# A nanobody against a Eubacteriales carbohydrate-binding protein

Target, a carbohydrate-binding protein from Eubacteriales: MITVEKARKLRAVIERSVSAAGLDDETALEAVELFPAWEPGKGYAAGTRVRHNGRLYECATAHTSAEEWTPPAAASLWSPVKVDTETGLDEWTRPTGGHNAYKKGDRVLYEGSVYESTIDGNTWSPEEYPAGWVLVTL

Starting nanobody, numbered sequentially along the chain: QVKLEESGGGLVQAGGSLRLSCAASGRTFSLILMGWFRQTPGKERELVAAISLSGNSTHYADSVKGRFTISRDNAKSTVYLQMNSLKPEDTAVYYCAAYDIDTGKTYWGPGTQVTVSS

All structures and binding effects described here were computational predictions, not measurements.

## CDR1 and the surface around target W69

In round 1, I32Y with Y99K left the binder with far worse predicted binding than the template, the best design so far. Binder I32 had only grazed target S76 and L77, but Y99 had hydrogen-bonded to the target's T64 backbone and rested against A66, W69 and L77. The variant could not be placed reliably. A charged, flexible lysine was probably a poor substitute for that ring, though the mutations were not separated.

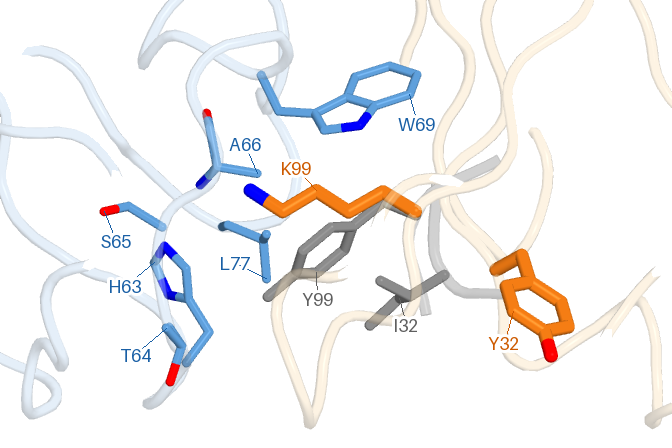
Y99K and I32Y near target T64, A66, W69 and L77, with old side chains gray, new ones orange and target residues blue. Only one of the repeated predictions is pictured each time, with dashes for its possible hydrogen bonds; the text counts only contacts that most of the models share.

Round 2 combined M34E, S52L and A98T, which sharply reduced predicted binding. Binder M34 and A98 had brushed target W69, and S52 had brushed S76. No dependable pose emerged. Positions 34 and 98 usually face into a nanobody's fold, so a buried glutamate may have disturbed the loops.

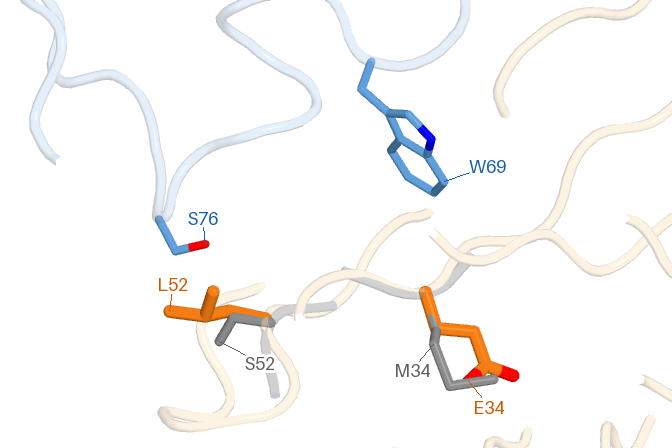
S52L and M34E beside target W69 and S76.

I32Y and G104S, applied in round 3, yielded a far looser binder in the model. Binder G104 had lightly touched target T64 and A66, and the variant's position was uncertain. Serine may have crowded this approach or restricted the CDR3 backbone, but I32Y could also have contributed.

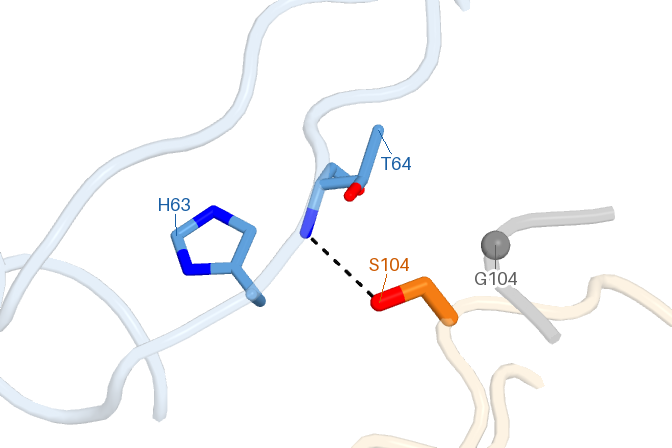
G104S near target H63 and T64.

For L33N with M34F, in round 4, predicted binding was far lower. Binder L33 had sat against target W69, A74 and L77, while M34 hardly reached W69. No clear complex was predicted. Polar asparagine plausibly suited this nonpolar patch poorly, and phenylalanine may have strained the core.

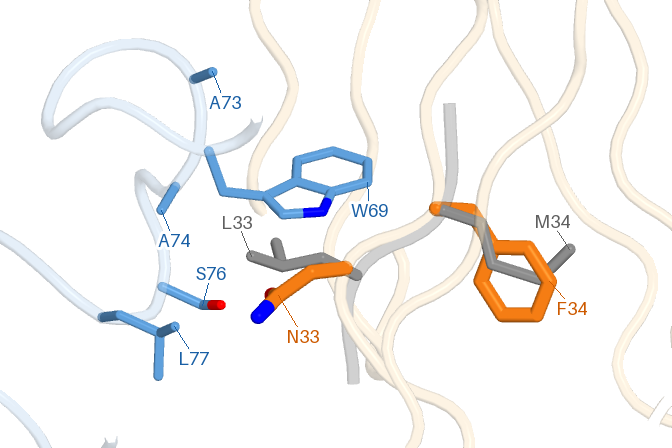
L33N and M34F near target W69, A74 and L77.

## CDR2 and the target's P72–L77 loop

With S57Y and D102S in round 5, the binder was predicted to bind better, and it became the template. Binder S57 had contacted only target A75, whereas tyrosine also covered S76. Position 102 made no lasting contact in either form. Elsewhere, binder L33 lost target L77, and binder H59 lost its hydrogen bond to the target's P72 backbone. The ring's wider coverage may have outweighed these losses, though removing the aspartate's charge could also have helped.

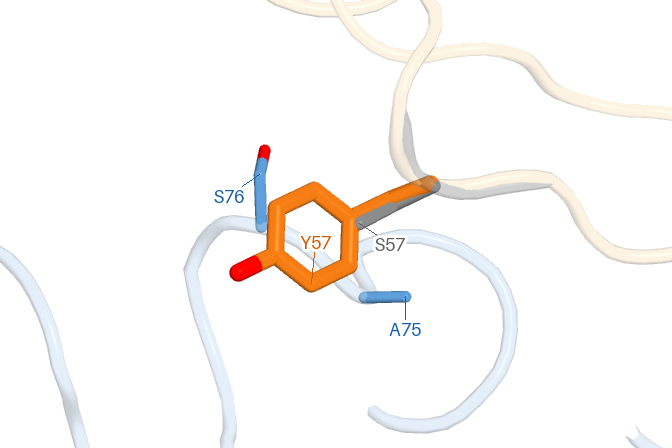
S57Y against target A75 and S76.

In round 6, I32Y and N56G left predicted binding essentially unaltered, and the template stayed. Binder position 32 lost its contact with target L77, while the new G56 just reached target H99. Binder L33 and H59 regained their lost contacts, and I101 formed a backbone-to-backbone hydrogen bond with target T64. These changes apparently balanced. Tolerance of Y32 here shifted suspicion toward its partners in rounds 1 and 3, although the template differed.

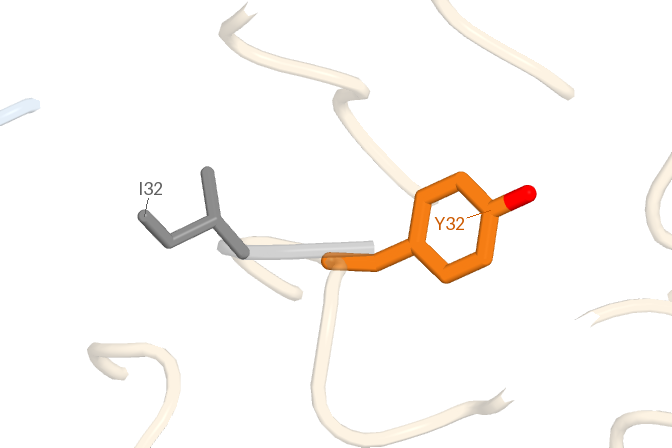
I32Y, with no target residue close enough to be drawn.

Round 7 applied I32F, L33T and Y99Q, yielding a far looser predicted complex with no trustworthy pose. In the template, binder I32 met target L77, L33 met W69 and A74, and Y99 spanned T64, A66, W69 and L77. Putting smaller, more polar residues at both 33 and 99 probably stripped nonpolar cover from the target's tryptophan.

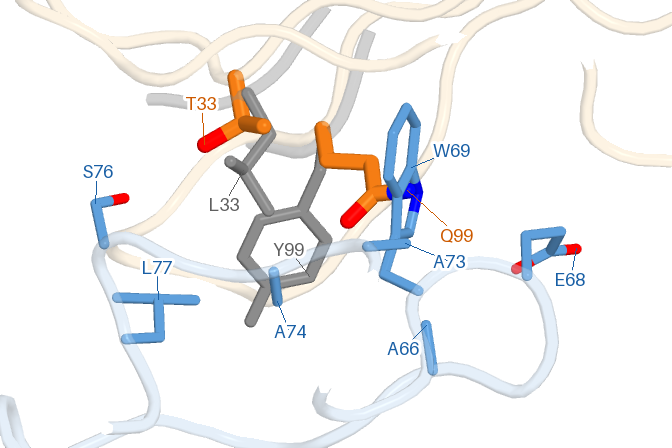
Y99Q and L33T near target A66, W69, A74 and L77.

For S52T with H59I, in round 8, computed binding was much lower. Binder S52 had skimmed target S76, and H59 had lain against P72 and A73. The variant found no settled position. Both new side chains branch close to the backbone and may have fitted poorly where a small serine and a flat ring had been.

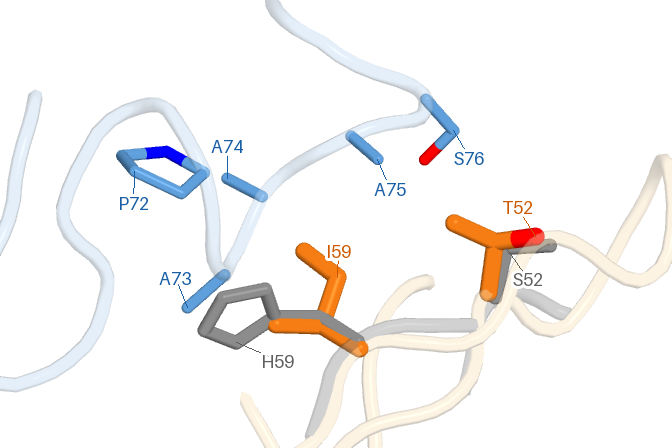
H59I and S52T beside target P72, A73 and S76.

After I32L, Y57S and Y99L in round 9, the binder was expected to bind far worse, and its placement was unreliable. Besides altering the contact of binder I32 with target L77, these mutations removed two rings, one over target A75 and S76 and one beside W69. The starting design had managed with S57, so leucine at 99, unable to hydrogen-bond through its side chain, was the stronger suspect.

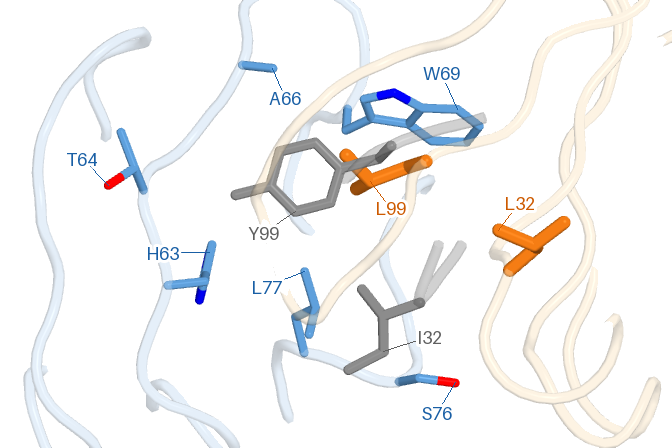
Y99L and I32L near target T64, A66, W69 and L77.

## The loop tips facing target T64 and S76

In round 10, I32Y and I101P boosted predicted binding, and both were carried forward. Binder I101 had leaned on target H63, whereas proline made a backbone-to-backbone hydrogen bond with T64. Y32 again gave up target L77, which binder L33 recovered. Proline has no amide hydrogen, so its carbonyl must have been the acceptor. Since the bond also appeared in round 6 without a gain, stiffening of CDR3 by proline was a plausible, untested explanation.

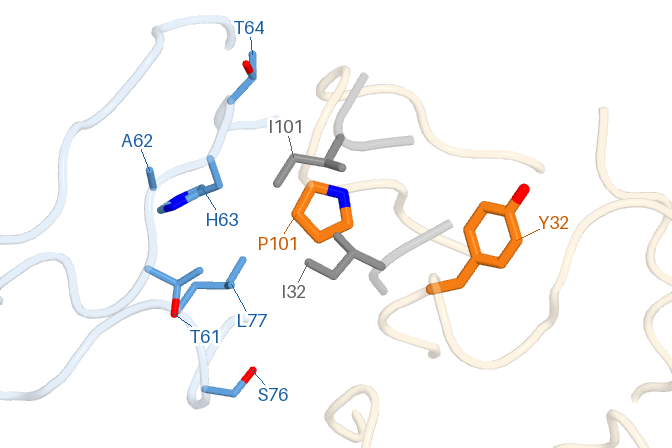
I101P and I32Y near target H63, T64 and L77.

L53Q, S54D and N56G, applied in round 11, yielded a tighter predicted binder and the next template. None of these binder positions had held a persistent contact. Afterward, Q53 hydrogen-bonded to target S76, while D54 and G56 remained unengaged. Glutamine's long, polar side chain suited a serine partner and offered the most direct explanation, though the other mutations may have reshaped the turn.

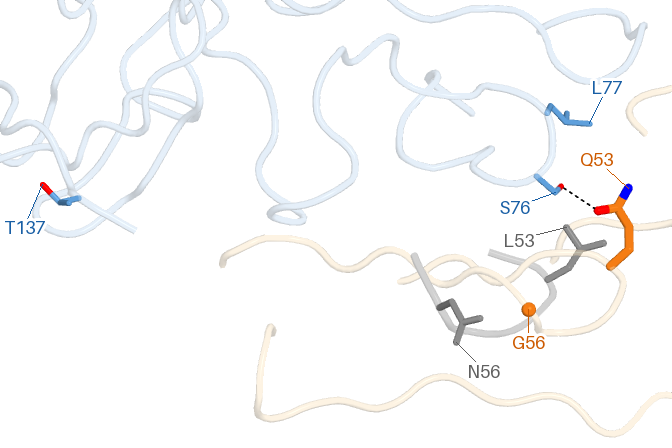
L53Q and N56G near target S76, L77 and T137.

For Y57F with S102T, in round 12, predicted binding was about steady, and the template was kept. Binder F57 covered target A75 and S76 as tyrosine had, and T102, like serine, only grazed target T64. The ring at 57 therefore seemed to matter more than its hydroxyl.

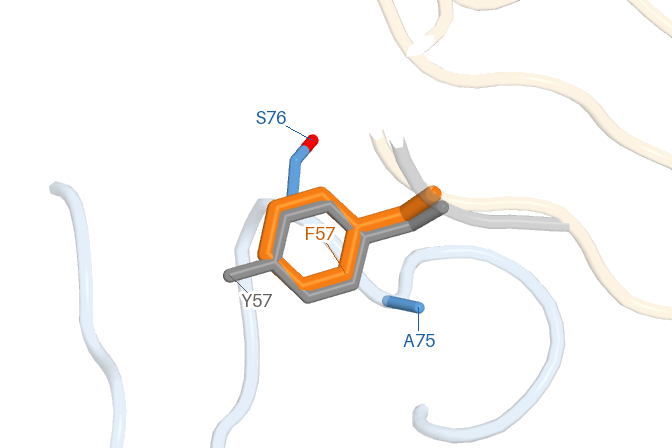
Y57F against target A75 and S76.

## The surfaces facing target E68, W69 and A73

With A50L and Y99M in round 13, modelled binding ended up far worse. Binder L50 kept target A73 and added W69, which binder L33 also reached. M99 retained target A66 and W69 but lost L77 and the hydrogen bond to the T64 backbone. Binder T106 also lost its hydrogen bond to target E68. Extra nonpolar contact apparently could not replace these polar anchors.

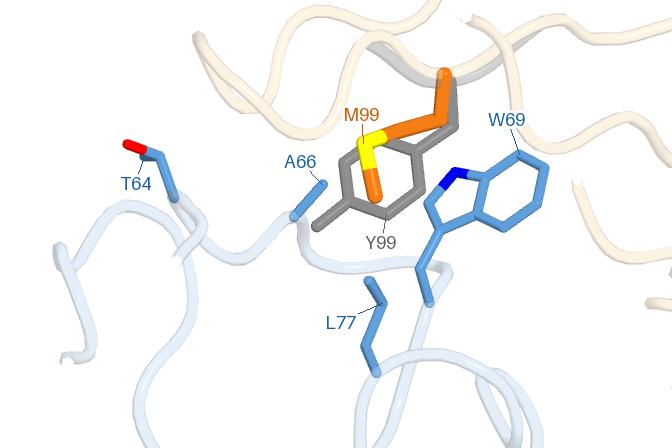
Y99M near target T64, A66, W69 and L77.

In round 14, H59L and S102N greatly reduced predicted binding and left the pose unresolved. Binder H59 had rested against target P72 and A73, while S102 scarcely met T64. As in round 8, an aliphatic residue had replaced histidine, suggesting that its flat, polar ring suited this spot, though neither round isolated it.

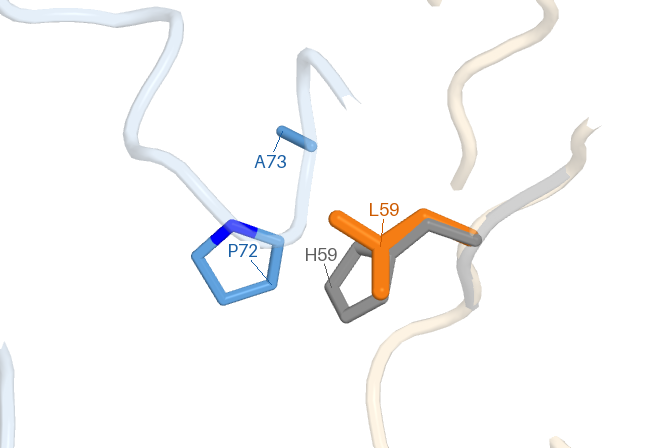
H59L beside target P72 and A73.

G104M and T106R, applied in round 15, yielded a much looser computed binder with no credible placement. Binder G104 had skirted target T64, S65 and A66, and T106 had hydrogen-bonded to E68 and W69 while nestling against the latter. Arginine might have paired with the target's glutamate, but two long side chains probably overfilled a close approach.

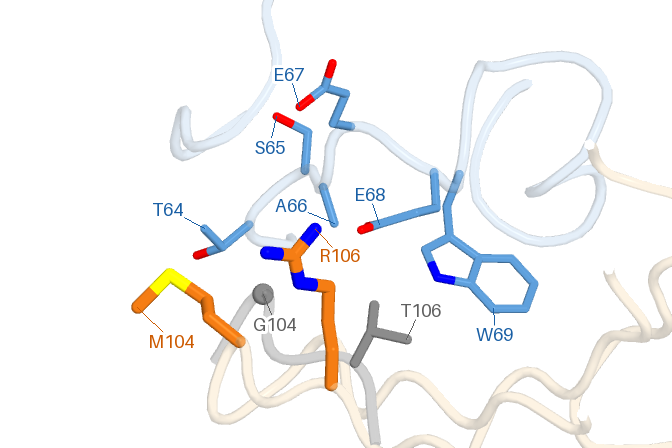
T106R and G104M near target T64, A66, E68 and W69.

For Y57F with Y99E, in round 16, predicted binding was far lower, and no pose was convincing. Binder F57 had preserved the contacts with target A75 and S76 in round 12, which pointed to Y99E. Glutamate would have replaced the ring beside target W69 and L77 with a negative charge, not far from E68.

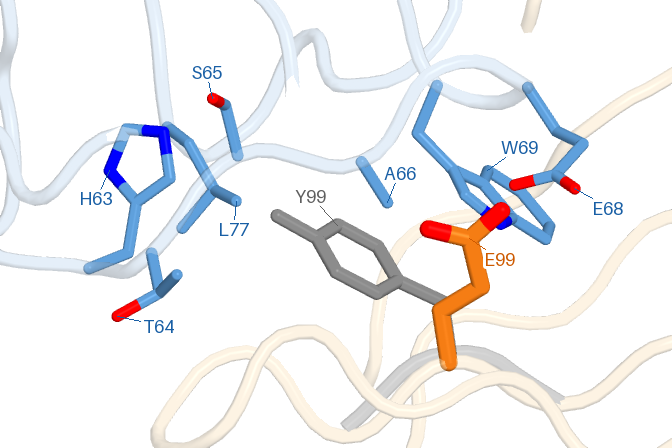
Y99E near target T64, E68, W69 and L77.

After A50M, Y99F and G104A in round 17, the binder was predicted to bind far worse and could not be positioned with confidence. Phenylalanine kept the ring at binder position 99 but lacked the hydroxyl that presumably bonded to target T64. The other mutations added bulk where binder A50 met target A73 and G104 skirted T64–A66. Either effect could have been responsible.

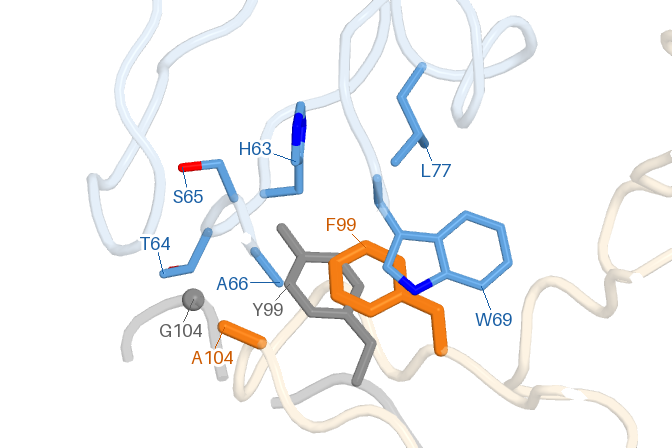
Y99F and G104A near target T64, A66, W69 and L77.

## What the target wants from a binder

The best design came from round 11 and carried I32Y, L53Q, S54D, N56G, S57Y, I101P and D102S. It was predicted to bind far better than the starting nanobody, with moderate confidence in its interface.

Its sequence was: QVKLEESGGGLVQAGGSLRLSCAASGRTFSLYLMGWFRQTPGKERELVAAISQDGGYTHYADSVKGRFTISRDNAKSTVYLQMNSLKPEDTAVYYCAAYDPSTGKTYWGPGTQVTVSS

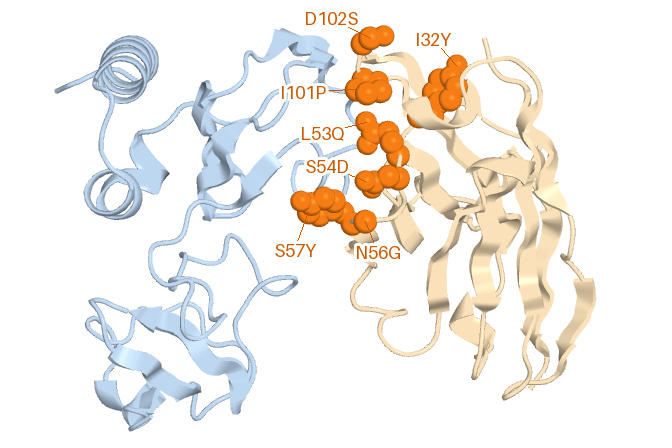
The final complex, with the target pale blue, the binder pale orange and side chains that differ from the start as orange spheres.

The predictions favored enclosing target E68 and W69 with binder F37, A97, Y99, T106 and W108. Tyrosine at 99 combined nonpolar contact with a hydrogen bond to the target's T64 backbone, while compact, polar T106 bonded to E68 and W69. Binder P101 added a backbone bond to T64 and contact with L77.

Along the target's P72–L77 loop, the predictions favored nonpolar binder L33 and L47, small A50, histidine at 59, an aromatic ring at 57 and glutamine at 53 to bond with S76.

They disfavored designs that replaced binder Y99, H59 or T106, made position 33 polar, changed M34, or enlarged A50, S52 or G104. Because mutations always came in combination, these preferences remained inferences about the individual positions.